Interviewer: The target is a helix-turn-helix transcriptional regulator from Bacilli, possibly just one domain of it: KSSTTTFWRNFEIFFRILKLTSTTGNPNYLSNVFKKETGEKFGDFVQNHRLEVAKKWLKETNLSVKEIAERLQYRNPQNFIRFFKKKESITPGEYRKKYL

The starting antibody Fv, numbered sequentially along each chain (H: heavy, L: light, target residues unprefixed), is: VH: QVQLQESGPGLVKPSETLSLTCTVSGGSISDYLLTWIRQPPGKGLEWIGYIYYSENTKYNPSLKSRVTISVDTSKSQFSLKLSSVTAADTAVYYCATYTVTDDDGLRVDDVWGHGTTVTVSS VL: DIQMTQSPSSVSASVGDRVTITCRASQGIYKYLAWYQQKPGKAPKLLIYAASTLQSGVPSRFSGSGSGTDFTLTISSLQPEDFATYYCQQTYSRLKTFGQGTKVEIK

In silico complex, binder last:
């Protein structure tokens, strides 16, 4: 809805900034620009939006935990599982079962 | 291995409630997504809904206002109630399951009952 | 709601023929597609899940392919026991939906 639309708009901004980063090679500068333009640390923005997308996919789809991790650009599923558990206090699989 | 068998009246009058039971044997009922599917004569398969762990339900939006799926763990059974039936609800009704796992996003109904025919007729 | 469209509705074929059935999803479902075989008076039997993985006990003449929106079930050399109706089902959403079916019958 409105908050979901805002999430994807911000995520599109994020990917556009990433493309520009690959041409400038200065990630600190772009992180500072992002904070100035949005009021939010780039790292916090990325983590918050990854969490929101993960929760939505777990609730609404049968995507595997591995597939979710890959689509959210984690190097391996274990990193995603640790992140998710740290934020939600339960694993992605346990979260899915709760909202089946 | 888990086995499923549907039971219930084969004839239901219009406007009444269709009530079917599926008996689960060979496994713990709480391990499965417990699903109802139907097939009108000469037509394709229509997913009705499921129940997981006695109270987590999802229903086909086109049927949601008339459908209740519930579990009786003491009898190892789950049931379908469909209210206000019409001739359009005449079908073979199947129960089906698949195992729910934490990491498996590949969830298919891989055990089916034999089906029971329900006719809605005055 | 994810709509699944199968084609053709029916196919007439002889024993030994190669038969191809297609299934199209109204939105991307990655690989979360199952194929079922149903004979008259019987419950559907799972043939293929995850688009291309054969269920245990299914003969190797059955194969599945595809991802995203377009999927194919192939029977490489049709046998007498393969005359049946075939259904695809998307398994991506909790609100699972079936295709309308494809009847494979004797020519």
């Amino acid at each position: 809805k409105s908050s979901t639309t805002t999430f994807w708009r911000n995520f599109e901004i994020f990917f556009r900034i990433l493309k520009l980063t690959s041409t400038t090679g200065n990630p600190n500068y772009l992180s500072n620009v992002f904070k100035k333009e949005t009021g939010e640390k780039f790292g916090d923005f990325v983590q918050n939006h990854r969490l929101e997308v993960a929760k939505k996919w777990l609730k609404e789809t049968n995507l595997s935990v591995k597939e979710i991790a890959e689509r959210l650009q984690y190097r391996n599923p274990q990193n995603f599982i640790r992140f998710f558990k740290k934020k939600e206090s339960i694993t992605p699989g346990e979260y899915r079962k709760k909202y089946l | 291995q888990v086995q499923l068998q549907e039971s219930g009246p084969g004839l239901v009058k219009p406007s009444e409630t269709l009530s079917l039971t599926c008996t689960v044997s060979g496994g713990s009922i709480s391990d499965y997504l417990l699903t109802w599917i139907r097939q009108p004569p000469g037509k394709g398969l229509e997913w009705i809904g499921y129940i997981y762990y006695s109270e987590n339900t999802k229903y086909n939006p086109s049927l949601k206002s008339r459908v209740t799926i519930s579990v009786d763990t003491s009898k190892s059974q789950f049931s379908l109630k469909l209210s206000s039936v019409t001739a359009a609800d005449t079908a073979v009704y199947y129960c089906a399951t698949y195992t729910v796992t934490d990491d498996d996003g590949l969830r298919v109904d891989d055990v089916w009952g034999h089906g029971t025919t329900v006719t809605v007729s005055s | 709601d994810i709509q699944m469209t199968q084609s053709p509705s029916s196919v007439s074929a002889s024993v030994g023929d190669r038969v191809t059935i297609t299934c199209r999803a109204s939105q991307g479902i990655y690989k979360y597609l199952a194929w079922y075989q149903q004979k008259p008076g019987k419950a559907p039997k799972l043939l293929i899940y995850a688009a291309s993985t054969l269920q245990s006990g299914v003969p190797s003449r059955f194969s599945g392919s595809g991802s995203g929106t377009d999927f194919t079930l192939t029977i490489s050399s049709l046998q007498p026991e393969d005359f049946a109706t075939y259904y695809c089902q998307q398994t991506y959403s909790r609100l699972k939906t079936f295709g309308q079916g494809t009847k494979v019958e004797i020519k």

Designer: All structures and binding outcomes here come from computation, not measurement.

Interviewer: H:R107, in CDR-H3, has no stable contact with the target. Is the H:R107K mutant predicted to be less sticky?

Designer: No, about equally sticky, so the starting design remains the reference. The lysine reaches N62, apparently to little effect.

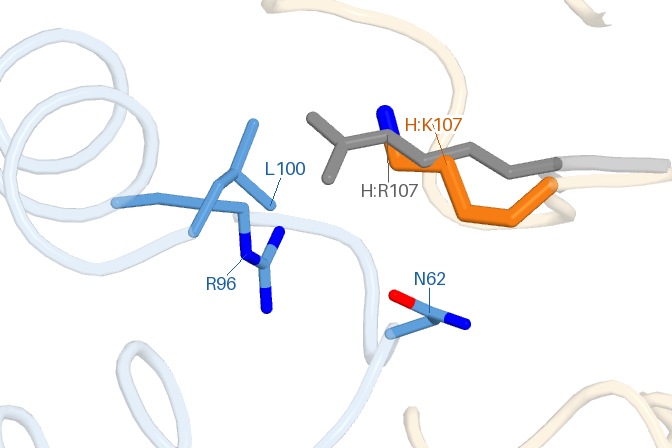
H:R107K near N62, R96 and L100, with the old side chain gray, the new one orange and target residues blue. Each close-up shows one of several predicted models, with close polar atoms joined by dashes; only those that persist from model to model count as bonds in the text.

Interviewer: H:Y52, in CDR-H2, rests against the target's last residue, L100. Would H:Y52R make binding worse or better?

Designer: Worse, by prediction. No reliable pose emerges. A flexible, charged side chain probably covers leucine less well than a ring does.

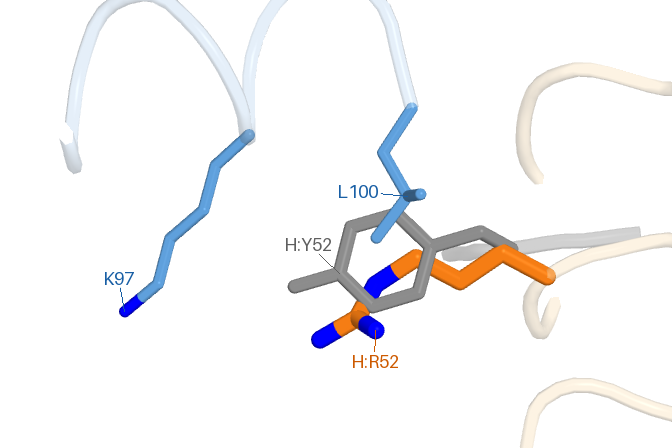
H:Y52R with K97 and L100.

Interviewer: What is the expected outcome of H:Y52I at that same L100 contact?

Designer: Likely impaired relative to the reference. The pose is again uncertain, suggesting that hydrophobicity alone cannot replace the tyrosine.

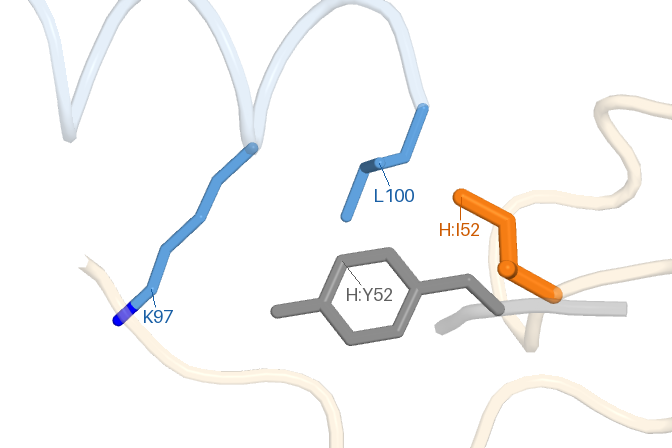
H:Y52I with K97 and L100.

Interviewer: L:Y32, in CDR-L1, lies against N62 and L63 and hydrogen-bonds to the S64 backbone. Does L:Y32H lower the predicted stickiness?

Designer: No, it raises it, and this mutant becomes the reference. Histidine keeps the L63 contact and trades the others for packing and a hydrogen bond with E67. A smaller polar ring seems to suit this spot between a leucine and a glutamate.

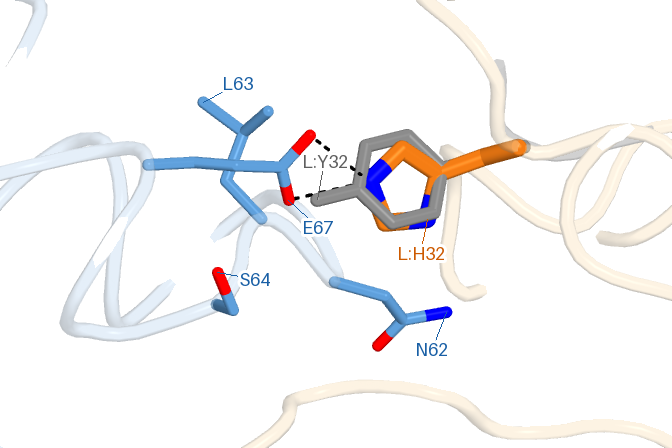
L:Y32H with N62, L63, S64 and E67.

Interviewer: Would H:R107N/L:H32R, replacing the idle arginine and the histidine on L63 and E67, be worse or better?

Designer: Worse, in the model. H:N107 meets N62 and L:R32 forms a salt bridge with E67, but the L63 contact goes, as does that of H:V100 with K97. The lost packing may outweigh the charge pair, though neither change can be blamed alone.

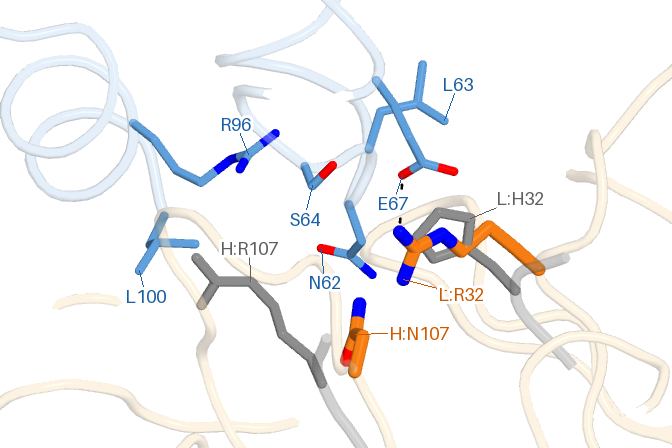
H:R107N/L:H32R with N62, L63, S64, E67, R96 and L100.

Interviewer: Back to the tyrosine on L100: what is expected of H:Y52L?

Designer: Binding is likely impaired. Leucine still touches L100, but H:V100 leaves K97 and L100, and H:D102 loses its salt bridge to K97. With all three replacements faring worse, I infer that the ring helps seat the heavy chain.

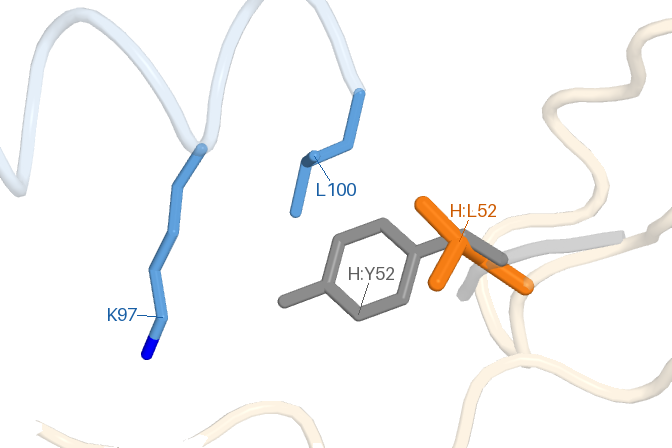
H:Y52L with K97 and L100.

Interviewer: Nearby, H:Y50 also presses on L100. Is H:Y50R modelled as less sticky?

Designer: Yes, less sticky. The arginine only grazes L100, and L:R94 leaves that leucine and picks up E60. The nonpolar cover around L100 probably suffers.

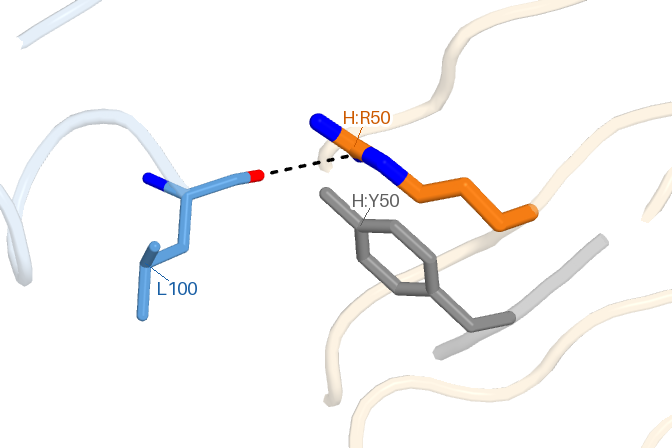
H:Y50R with L100.

Interviewer: H:Y98, in CDR-H3, makes no lasting target contact. Would H:Y98E hurt or help?

Designer: Neither, as predicted, and the reference stands. The glutamate also stays off the target, which may explain the tolerance. H:D102 gains a contact with G93 without evident benefit.

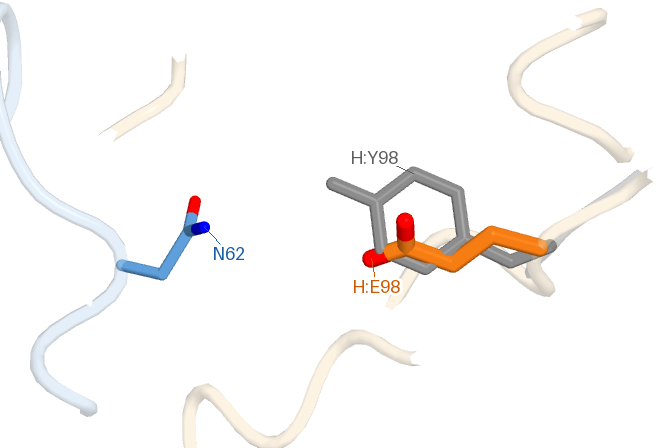
H:Y98E with N62.

Interviewer: L:R94, in CDR-L3, hydrogen-bonds to N62 and the backbones of L58, K59 and T61. It also lies against L100, close to the like-charged R96. What do you expect from L:R94P?

Designer: Binding is likely to be severely impaired, and the model finds no dependable pose. Arginine offers several donors to the backbone where the target's helix ends. Proline offers none and may also distort CDR-L3.

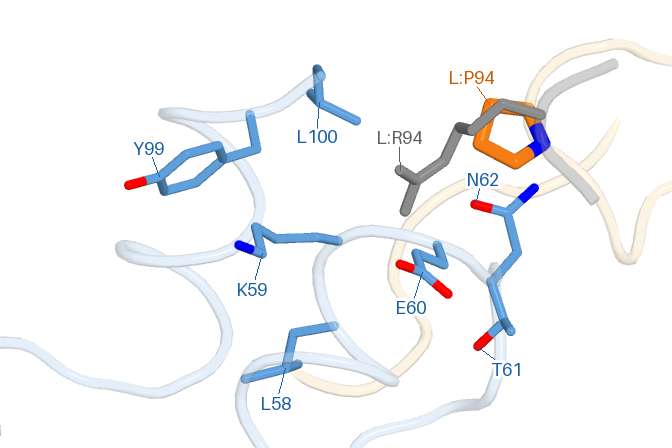
L:R94P with L58, K59, E60, T61, N62, Y99 and L100.

Interviewer: L:H32 engages L63 and E67, while L:S93 just brushes E60 and N62. Does L:H32N/L:S93N reduce predicted stickiness?

Designer: Yes, it does. L:N32 loses E67 and only skims N62 and L63, while L:N93 stays marginal beside E60, T61 and N62. H:L33 gains a contact with L100. Losing the histidine's interactions is a plausible cause, but the changes aren't separated.

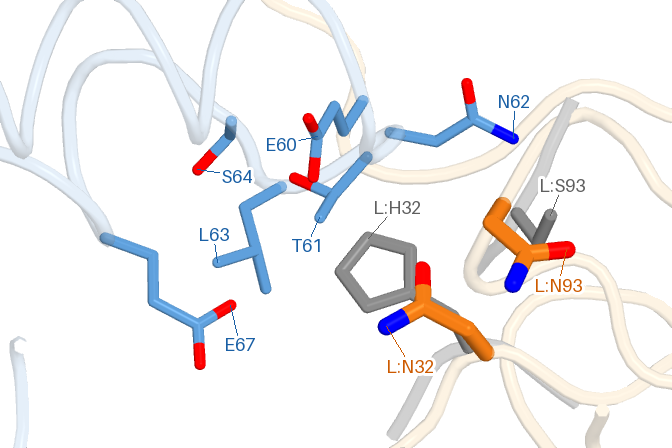
L:H32N/L:S93N with E60, T61, N62, L63, S64 and E67.

Interviewer: L:Y30, in CDR-L1, sits against L63 and R71. Would L:Y30R be worse or better?

Designer: Worse, the prediction says. Arginine forms a salt bridge with E67, but gives up the tyrosine's packing and brings a positive charge near R71. Those costs seem to dominate.

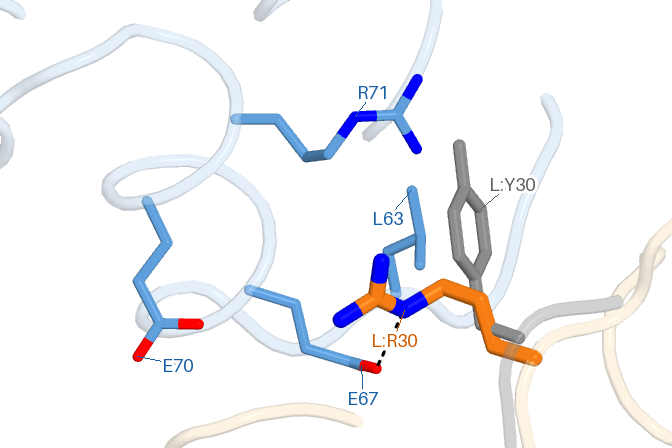
L:Y30R with L63, E67, E70 and R71.

Interviewer: L:Y92, in CDR-L3, covers T61 and L63 and shares a backbone hydrogen bond with N62. What is the expected result of L:Y92E?

Designer: Likely far weaker binding, with no trustworthy pose. A carboxylate is presumably a poor substitute for a ring against nonpolar L63.

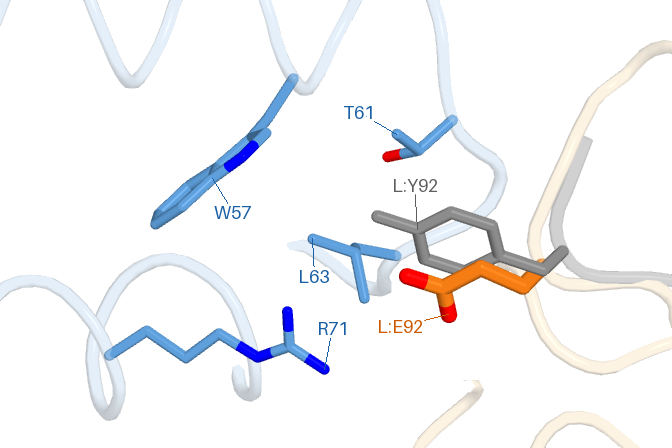
L:Y92E with W57, T61, L63 and R71.

Interviewer: H:D104, in CDR-H3, makes only glancing contact with S64. Is H:D104E expected to be less sticky?

Designer: No, about as sticky, so the reference is unchanged. Glutamate keeps the charge and the same faint contact, so little difference is unsurprising.

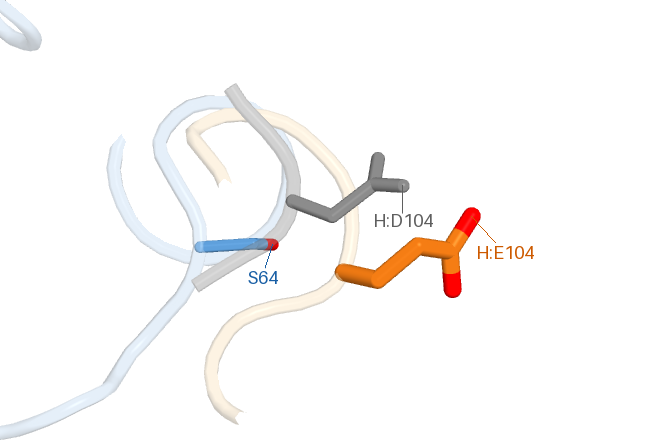
H:D104E with S64.

Interviewer: H:Y50S/L:Y92M replaces one tyrosine on L100 and another along T61, N62 and L63. Worse or better?

Designer: Much worse, by prediction, and the complex has no well-defined pose. Removing rings from both leucine contacts may be too costly, though I can't apportion the loss.

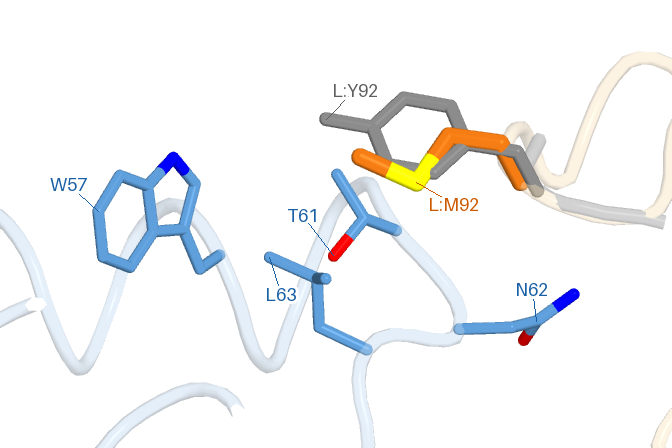
L:Y92M with W57, T61, N62 and L63.

Interviewer: H:L106, in CDR-H3, has no consistent target contact. What outcome is expected for H:L106I?

Designer: Likely improved binding, making this the new reference. Isoleucine nestles against N62 and L100, and L:S93 gains a backbone hydrogen bond to N62. Branching closer to the backbone may place its bulk where those two target residues can reach it.

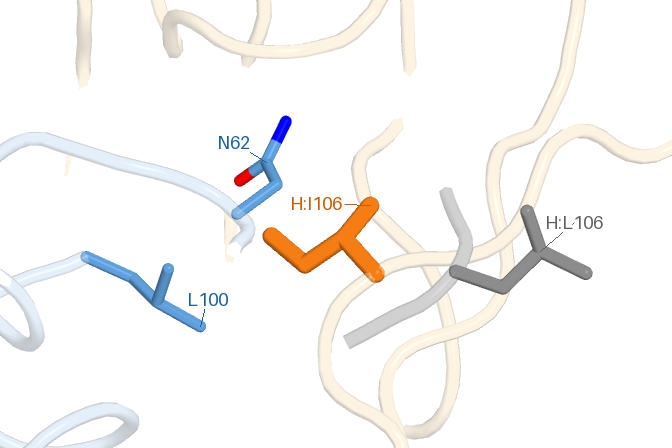
H:L106I with N62 and L100.

Interviewer: In CDR-L3, L:S93 now has that bond, and L:K96 scarcely reaches N62. Is L:S93I/L:K96A predicted to be less sticky?

Designer: No, stickier, and both changes join the reference. Yet L:I93 loses the bond and only brushes E60 and N62, while L:A96 has no stable contact. The contacts don't explain the gain, and neither change can take the credit alone.

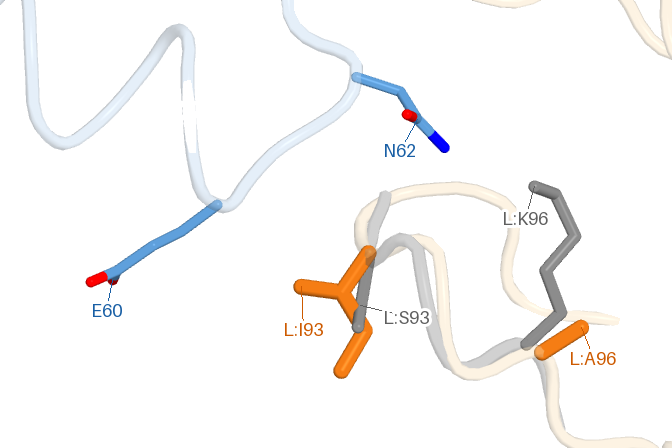
L:S93I/L:K96A with E60 and N62.

Interviewer: H:L33, in CDR-H1, lightly touches L100. Would H:L33V be worse or better?

Designer: Worse, as modelled. Valine falls short of the target, H:I106 loses N62 and L100, and H:D103 loses a backbone hydrogen bond it has with V65 in the reference. H:R107 moves against N62, near the positive R96. The leucine may support the shape of CDR-H3.

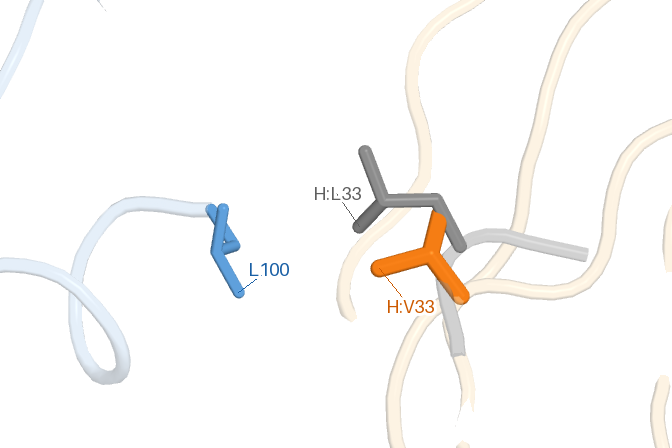
H:L33V with L100.

Interviewer: Neither H:S30, in CDR-H1, nor H:R107 holds a steady contact. What is expected of H:S30N/H:R107E?

Designer: Binding is likely impaired. Neither new residue engages the target, but the bond between H:D103 and V65 disappears. An indirect shift in CDR-H3 is possible, though which change would cause it is unclear.

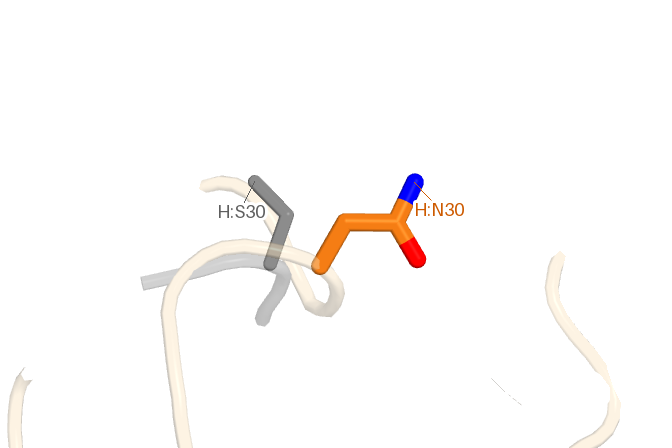
H:S30N, with no target residue close enough to draw.

Interviewer: Which design comes out best overall?

Designer: The one carrying H:L106I/L:Y32H/L:S93I/L:K96A. It is predicted to bind far better than the start, with moderate confidence in the interface. Its sequence is: VH: QVQLQESGPGLVKPSETLSLTCTVSGGSISDYLLTWIRQPPGKGLEWIGYIYYSENTKYNPSLKSRVTISVDTSKSQFSLKLSSVTAADTAVYYCATYTVTDDDGIRVDDVWGHGTTVTVSS VL: DIQMTQSPSSVSASVGDRVTITCRASQGIYKHLAWYQQKPGKAPKLLIYAASTLQSGVPSRFSGSGSGTDFTLTISSLQPEDFATYYCQQTYIRLATFGQGTKVEIK

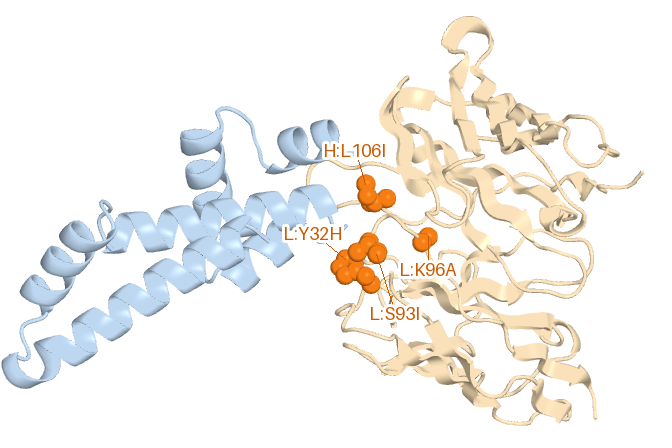
The final complex, with the target pale blue, the binder pale orange and side chains that differ from the start as orange spheres.

Interviewer: What does this target want from a binder?

Designer: The predictions favor a grip on two places, the T61 to S64 loop with its flanking helices, and the C-terminal end.

At the loop, they favor aromatic rings at L:Y30 and L:Y92 against L63, and a small polar ring at L:H32 that also hydrogen-bonds to E67. L:T91 and L:Y92 hold N62 through their backbones, H:D103 does the same for V65, and L:R94 supplies donors to N62 and the backbone of L58, K59 and T61.

At the C-terminus, they favor surrounding L100 with the rings of H:Y50 and H:Y52 and the branched nonpolar side chains of H:V100 and H:I106, with H:L33 in support and the acidic H:D102 paired with K97. L:I93 and L:A96 are favored as a pair, for unclear reasons.

They argue against replacing the contacting tyrosines with charged or aliphatic residues, giving up L63 packing for a salt bridge to E67, putting proline in place of L:R94, or shortening H:L33. Some peripheral changes are tolerated, but even residues off the target can matter, perhaps by positioning CDR-H3.